# Side-chain swaps in a minibinder against a Deinococcus kinase-domain protein

The starting minibinder covered a largely nonpolar patch, edged with arginines, on a phosphoribulokinase/uridine kinase domain-containing protein from Deinococcus. All structures and binding outcomes here were computed, not measured.

Target sequence: MRPVQVVGIGGGSAAGKSTLARRVTARQSGAALLSLDDYFRTDREAGPFTAPDAAGVRHFDLNHPDAVDWSRVHAALEDHRRCGTALLIVEGTFALVSPDLRGRMTLRVFLAAPEDLRLERKAARNLAERGVPPEVTRRNHALSARPGFRQFVAGSAAHADLILNGEEDPDGNARILLERLR

Starting binder: MLSFFSEKEIEEIAKMDLKEFIKALQEIKEEGREKGVDPDDINEFIYALIEAWLEYQDEKDKQ

In silico complex, binder last:
């Protein structure tokens, strides 16, 4: 049995990670996708928590790597290994933040994009998909997403084997990524 | 830790726009690999460049 290839795609929210991951899997028969967004902790009373808002309230911080249920992520990786998945794409904001997860990757990819572009995309998506007003998305960005990116995510690019620009064509980026796997 | 670049060169890289900065980071990683530099030393230098780049972005936002 061949070892599973694991590709990690990290980067800021709305940098284009999910789109890149889908374009890669579309080019590779039998590839599987694991999104870290599906693995947030449900025991939210334990934190992590944001800084207090204007009313003094702290919220569960989805922009902190401890918000991810890493034991469930690793269990999912092990299931793929046991089932003989040839290629697994793991995408998420914190994909390159965890040393244990990074160490299991065949290729570490960081997808960069300008903060203003990422925020614009996130606001548009939240409005279209959830009816969230753009000003709420911008406020939550300032409170939590921007600080979390600066503290945990931006520096994780140093661990990448490949840094890609999320402003570029996702099909072009997918071809570059697949070339590095070969 | 790495002395490949002068302080002035580091400042010039940190002031690049994102597209140029990504290209510079990739070139640094490739050159370090080619010269056989310890990957941990390269990563530490890249971390420092990213922090410097973010600091200059914050400086621009104040003006």
């Amino acid at each position: 049995m061949r070892p599973v290839q694991v590709v990690g795609i990290g980067g800021g929210s709305a940098a284009g990670k999910s789109t890149l991951a889908r374009r890669v899997t579309a080019r590779q028969s039998g590839a599987a996708l694991l999104s870290l967004d599906d693995y947030f902790r449900t025991d939210r009373e334990a934190g992590p928590f944001t800084a207090p808002d204007a009313a003094g309230v702290r919220h569960f911080d989805l922009n902190h790597p401890d918000a991810v249920d890493w034991s469930r992520v690793h269990a999912a990786l092990e299931d793929h290994r046991r089932c003989g998945t040839a290629l697994l794409i793991v995408e998420g904001t914190f994909a390159l933040v965890s040393p244990d997860l990074r160490g299991r990757m065949t290729l570490r990819v960081f997808l960069a994009a300008p903060e203003d572009l990422r925020l614009e995309r996130k606001a548009a998506r939240n409005l279209a998909e959830r009816g969230v007003p753009p000003e709420v998305t911008r406020r939550n960005h300032a409170l939590s997403a921007r600080p979390g990116f600066r503290q945990f995510v931006a520096g994780s690019a140093a661990h990448a084997d490949l840094i890609l620009n999320g402003e570029e064509d996702p099909d072009g980026n997918a071809r570059i990524l697949l070339e590095r796997l070969r | 830790m790495l002395s490949f670049f002068s302080e002035k060169e580091i400042e010039e890289i940190a002031k690049m726009d994102l597209k140029e900065f990504i290209k510079a980071l990739q070139e640094i990683k490739e050159e370090g690999r080619e010269k056989g530099v310890d990957p941990d030393d390269i990563n530490e230098f890249i971390y420092a460049l990213i922090e410097a780049w973010l600091e200059y972005q914050d400086e621009k936002d104040k003006q």

The binder's second helix lay across target A112, P114 and I163, while its third ran from target H159 and A158 toward R150 and R146. Below, residues numbered above 63 are the target's, and the rest are the binder's unless marked otherwise. Each mutant was made from, and compared with, the current lead, initially the starting binder.

## 1. Q26L+N43Y+I46F+Y47D

Q26L+N43Y+I46F+Y47D was predicted to bind far worse, and no reliable complex emerged. Q26 had hydrogen-bonded to the I163 backbone, which a leucine side chain cannot do. Y47 had covered G155 and A158 and bonded to H159. The other swaps added bulk near A158, so lost bonds and crowding were both plausible causes.

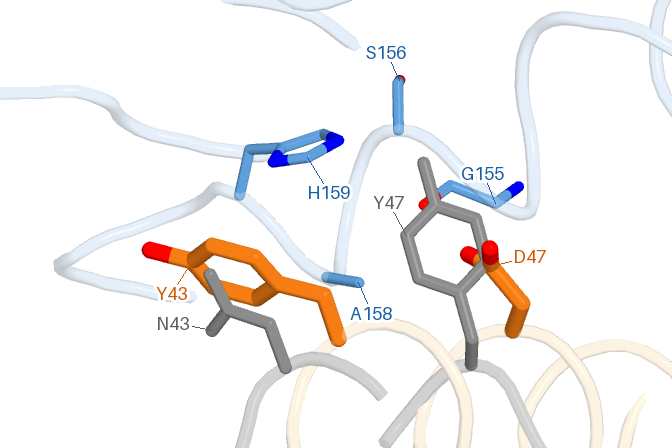
Y47D and N43Y near target G155, A158 and H159, with old side chains gray, new ones orange and target residues blue. Throughout, dashed lines are the polar contacts of just the one model drawn; the text counts only contacts that most of the models share.

## 2. L18F+I22A

L18F+I22A scored far below the current lead and could not be placed with confidence. In helix 2, L18 had rested on A112, A113 and P114, and I22 on A112, I163 and N165. Alanine may have left a hollow, although the two swaps were not separated.

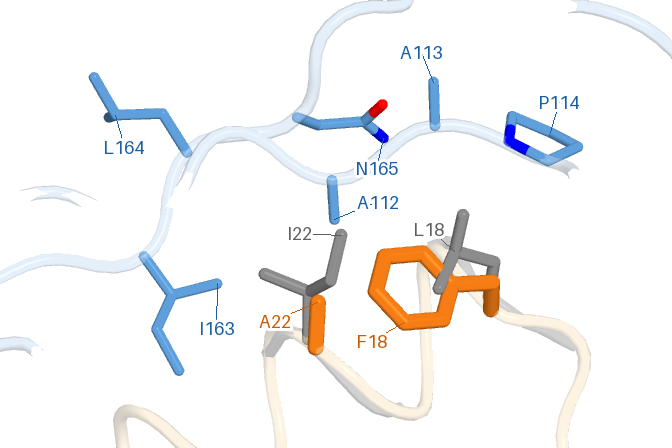
L18F and I22A laid onto the earlier pose, beside target A112, P114 and I163.

## 3. K29R+L54D

K29R+L54D was predicted to be severely damaging, leaving the binding mode uncertain. K29 had hydrogen-bonded to the backbone of A158 and A160, and L54 had leaned on R150. Arginine may have fitted that backbone poorly, and aspartate, though complementary to R150 in charge, tends to weaken helices.

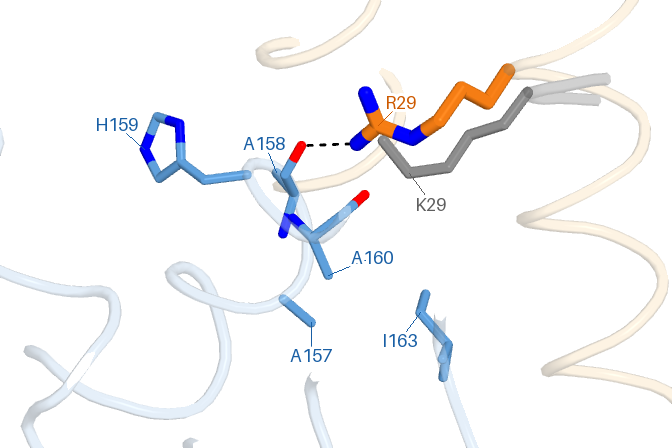
K29R near target A158, A160 and I163.

## 4. K29L+Y47I

K29L+Y47I was expected to enhance affinity and became the current lead. L29 gave up lysine's backbone bonds and only grazed the target. I47 still lay against G155 and A158 but lost H159. Meanwhile Q26 and R33 gained bonds to the backbone of D161 and A160, respectively. These perhaps outweighed the losses, which also included Q26's packing against I163 and the D61–R146 salt bridge.

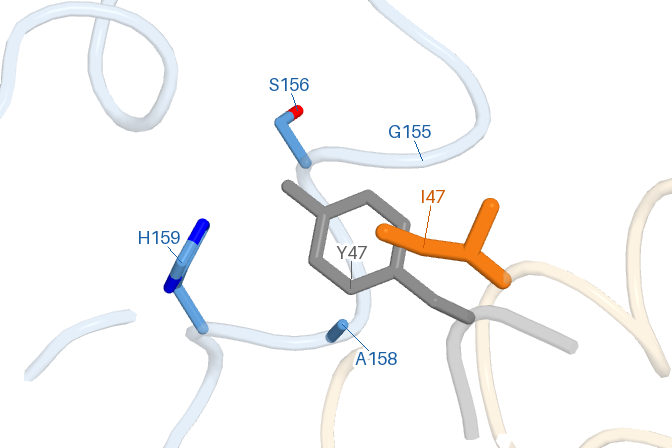
Y47I beside target G155, A158 and H159.

## 5. K19E+L25F+I50A

Predicted affinity was much lower for K19E+L25F+I50A, which had no dependable pose. L25 had sat against I163 and I50 against A154, so one nonpolar contact may have been overfilled and the other emptied. K19E also put an acid where lysine had brushed E168.

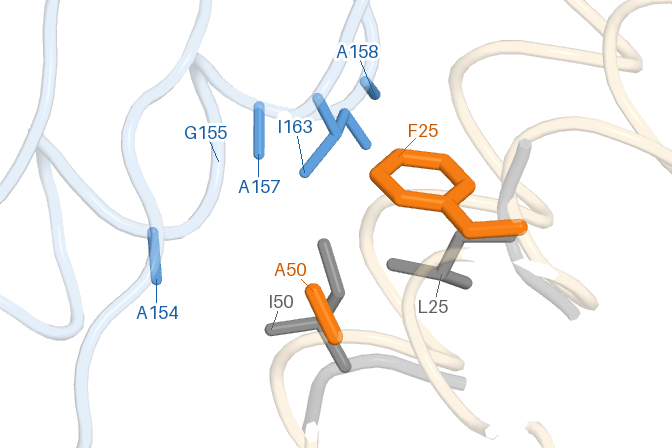
L25F and I50A near target A154, A157 and I163.

## 6. L18Q+R33L+L54K

L18Q+R33L+L54K scored far below the current lead, and the binder moved to another surface. There Q18 met target V57, L33 met target F40 and L62, and K54 formed a salt bridge with target D53. The original site probably became less suitable: the swaps removed a leucine from P114 and R33's bonds to the A158 and A160 backbone, and would have set a positive charge beside R150.

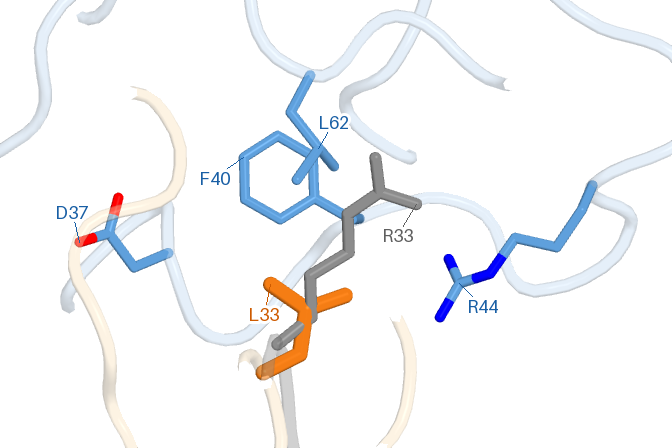
R33L near target F40 and L62, with the old binder laid onto the new pose.

## 7. E20P+I22A+Q26N+D58E

E20P+I22A+Q26N+D58E was expected to reduce affinity sharply and gave no convincing complex. E20 had made no lasting contact, but proline could have distorted helix 2. I22A again trimmed a side chain lying on I163, while the other swaps altered the reach of Q26 toward the target backbone and of D58 toward R146 and R150.

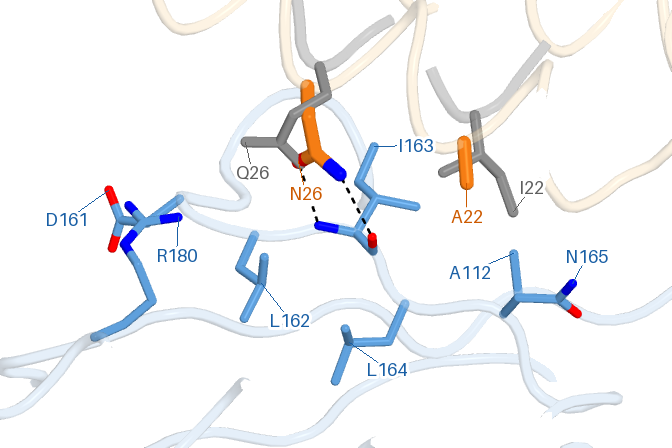
Q26N and I22A near target A112, D161 and I163.

## 8. L18I+N43D+I47V+D58L

L18I+N43D+I47V+D58L was predicted to bind much worse, with its placement unresolved. D58L removed the charge that had paired with R146 and R150. The subtler swaps may also have disturbed the fit of L18 against P114, and of N43 and I47 against A158.

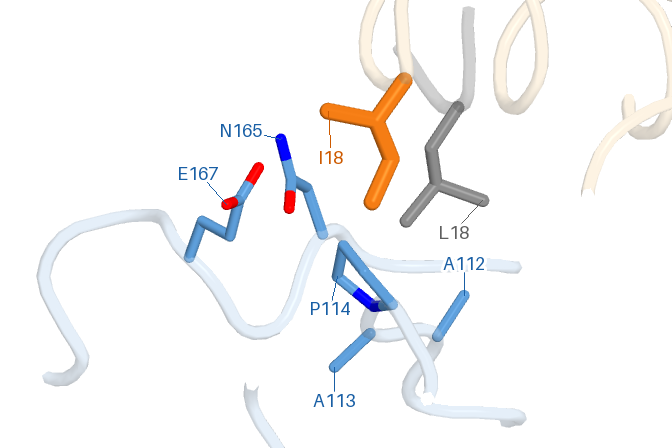
L18I beside target A112, A113 and P114.

## 9. L18Y+E30L+D58N

For L18Y+E30L+D58N, predicted affinity was far lower and the pose unreliable. Two acids near target arginines were neutralized: D58, with its salt bridges, and E30, which had only skimmed R180. Tyrosine also brought a hydroxyl to a nonpolar contact, so either kind of change could have contributed.

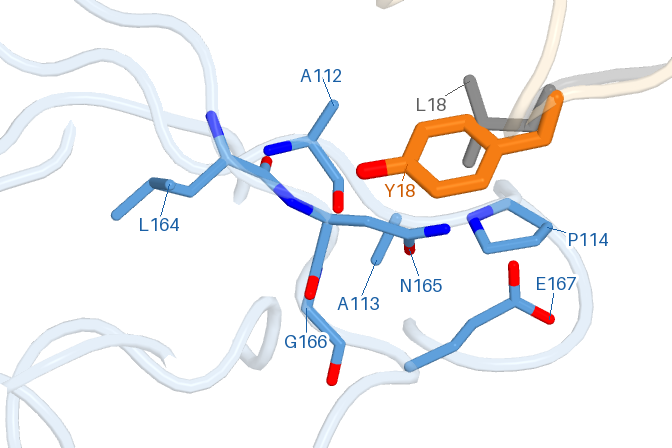
L18Y laid onto the earlier pose, near target A112, P114 and N165.

## 10. Q26V+I47Y+I50W

Q26V+I47Y+I50W was predicted to be highly damaging, and no trustworthy complex was found. Valine could not reproduce Q26's bonds to the D161 and I163 backbone, and tryptophan may have been too large against A154. Tyrosine at 47 had been accommodated in the starting binder, making it a less likely main cause.

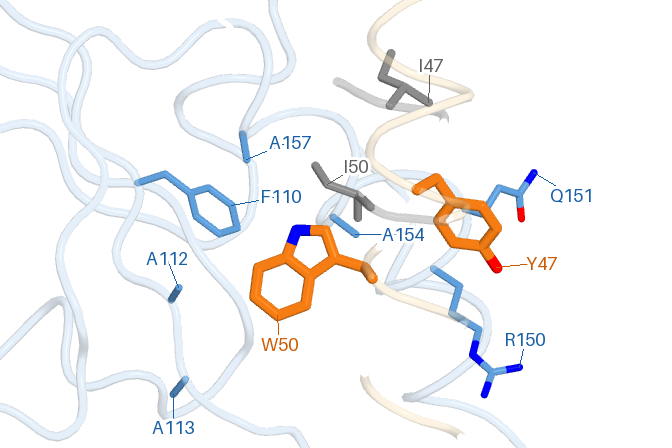
I50W and I47Y near target R150, A154 and A157.

## 11. E20P+G32L+D38P+K62R

E20P+G32L+D38P+K62R scored far below the current lead and lacked a settled pose. None of the replaced residues had touched the target consistently, so contacts did not explain the result. Prolines in helix 2 and the following loop may have disrupted the binder's own fold.

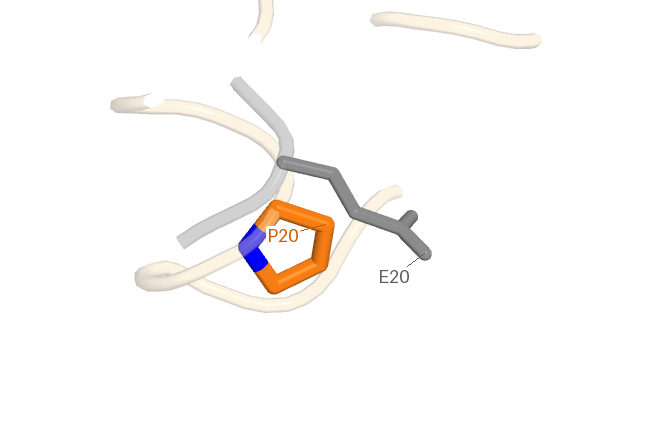
E20P, with no target residue close enough to be drawn.

## 12. K19R+Q26V

K19R+Q26V was expected to reduce affinity greatly, and its placement was uncertain. K19R preserved the charge of a residue that had only brushed N165 and E168. The likelier cause was Q26V, which again removed the amide that bonded to the target backbone.

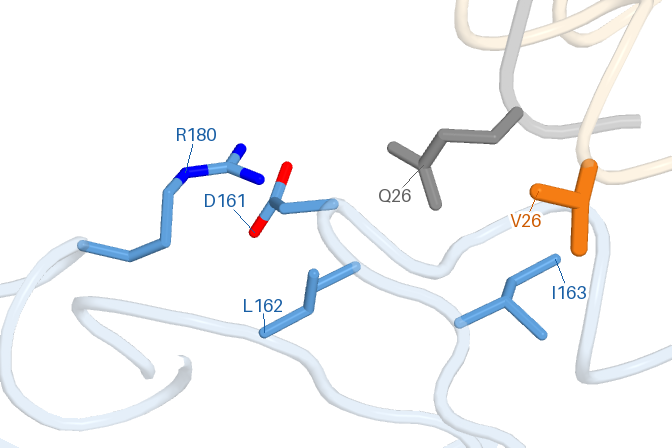
Q26V beside target D161, L162 and I163.

## 13. L18F+Q26N+N43E+L54E

L18F+Q26N+N43E+L54E was predicted to be advantageous, and all four swaps were carried forward. F18 kept leucine's contacts and extended to N165 and E167. N26 retained the bond to the I163 backbone, E43 gained a hydrogen bond to H159, and E54 formed a salt bridge with R150 despite lying near E115. Elsewhere, L29 settled against A158 and W53 against P114, while the I22–A112 contact and D58–R150 bridge were lost.

L18F and Q26N had appeared in mutants 2 and 7, each time with I22A, which suggested that the alanine had been a liability there.

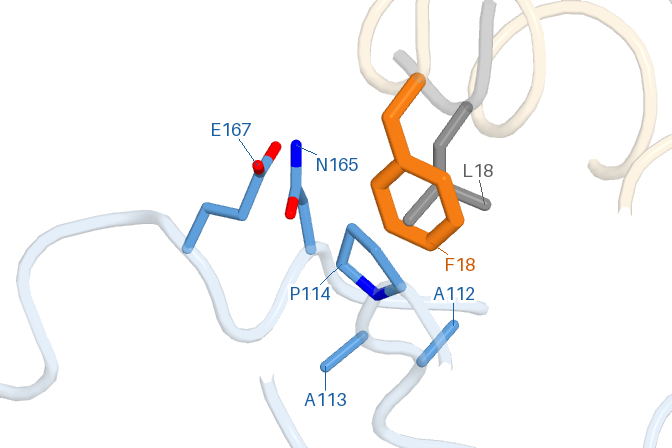
L18F beside target A112, P114, N165 and E167.

## 14. F18Y+L25A+I46E+E54M

F18Y+L25A+I46E+E54M was predicted to bind far worse and yielded no credible pose. The swaps added a hydroxyl to the ring on P114, shortened the side chain covering I163, put a charge against A158 and removed an acid paired with R150. Any of these could have been costly.

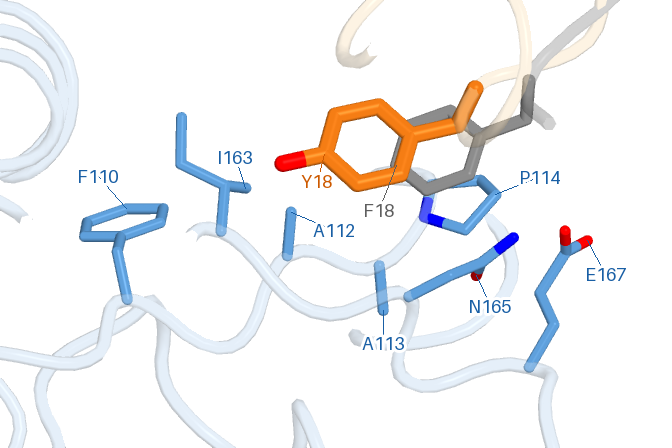
F18Y laid onto the earlier pose, near target A112, P114 and E167.

## 15. K8E+I47K+D61K

Predicted affinity was higher for K8E+I47K+D61K, which became the current lead. D61 had sat near the like-charged D116, and K61 turned that probable repulsion into a salt bridge. K47 lay along R150 and A154 instead of G155, presumably using its long aliphatic stem. P39 and D40 gained contacts with H159, and D40 bridged to R102, although E43 left A158. Position 8 stayed clear of the target, and no swap's contribution was isolated.

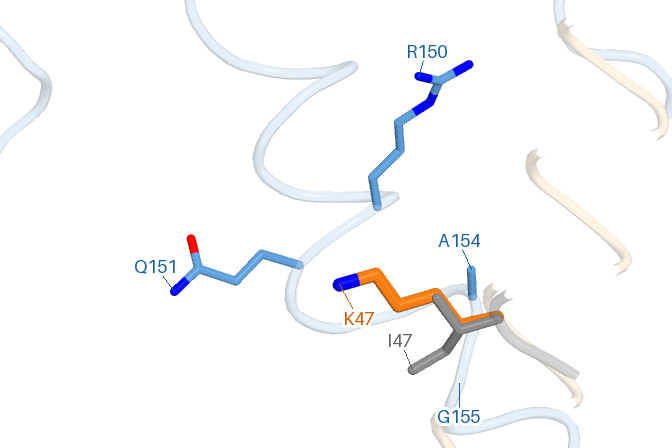
I47K near target R150, A154 and G155.

## 16. I22V+G32L

I22V+G32L was predicted to be tolerated, scoring about level with the current lead, and was not carried forward. V22 kept the I163 contact and also touched N165, suggesting that a smaller branched side chain sufficed. L32 made no persistent contact, while R33 traded its backbone bond at D161 for one at A158.

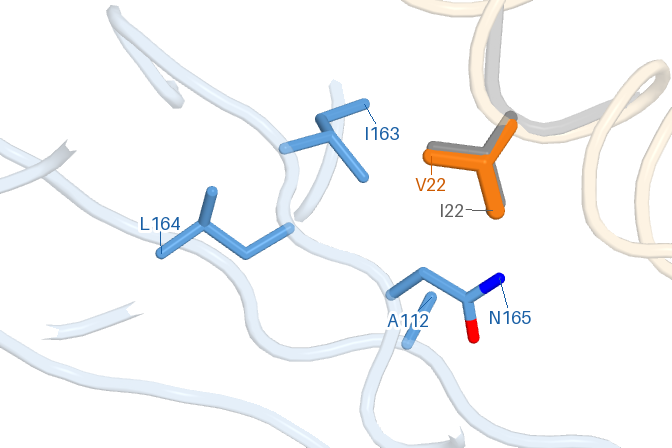
I22V beside target A112, I163 and N165.

## 17. L25Y+L29R+P39L+E55L

L25Y+L29R+P39L+E55L was expected to reduce affinity by a wide margin. Y25 still reached I163 and added A157, but R29 exchanged leucine's packing against A158, A160 and I163 for a bond to the A160 backbone. The P39–H159 contact disappeared, as did the E55–R150 and D40–R102 salt bridges. A new K19–E168 bridge apparently did not compensate.

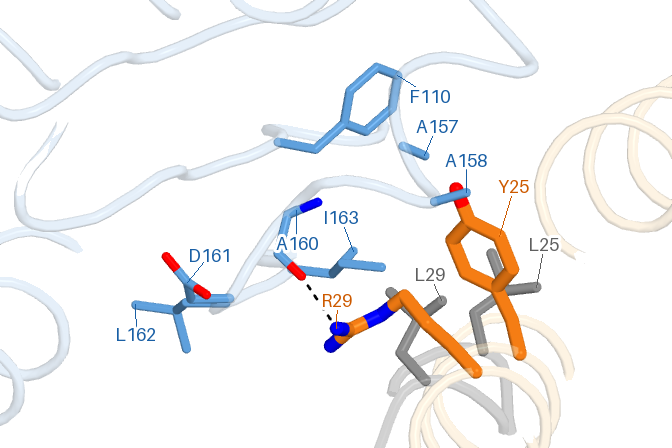
L29R and L25Y near target A157, A160 and I163.

## Final design and interface requirements

Mutant 15 was the best design, with a confidently modelled interface and a predicted affinity far higher than the starting binder's. It carried K8E+L18F+Q26N+K29L+N43E+Y47K+L54E+D61K.

Final binder: MLSFFSEEEIEEIAKMDFKEFIKALNEILEEGREKGVDPDDIEEFIKALIEAWEEYQDEKKKQ

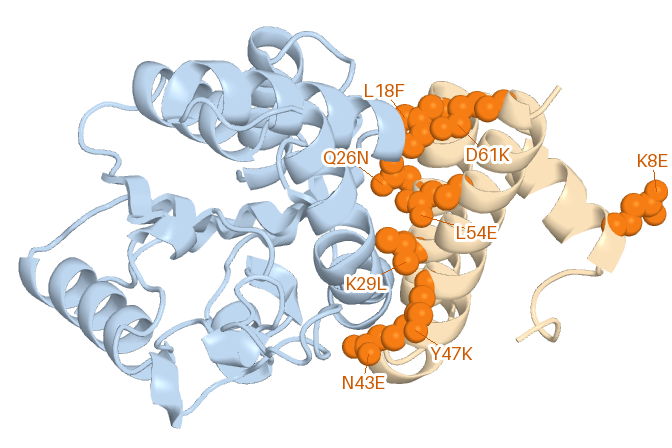
The final complex, with the target pale blue, the binder pale orange and side chains that differ from the start as orange spheres.

Because swaps always came in groups, preferences at single positions remained inferences. At the center, the predictions favored close-fitting nonpolar side chains: phenylalanine at 18 over A112 to P114, isoleucine or valine at 22 and leucines at 25 and 29 around I163, and isoleucines at 46 and 50 against A158 and A154. Position 26 was best served by an amide able to bond to the I163 backbone, with R33 engaging the backbone nearby.

At the rim, they favored complementary polar groups: acids at 40 and 43 toward R102 and H159, acids at 54, 55 and 58 toward R150 and R146, and lysine at 61 toward D116. Position 47 accommodated tyrosine, isoleucine and lysine.

The predictions argued against alanine at 22, 25 or 50, aromatic rings at 25, 46 or 50, tyrosine at 18, nonpolar residues at 26, arginine at 29, loss of the acids facing target arginines, and proline within helix 2.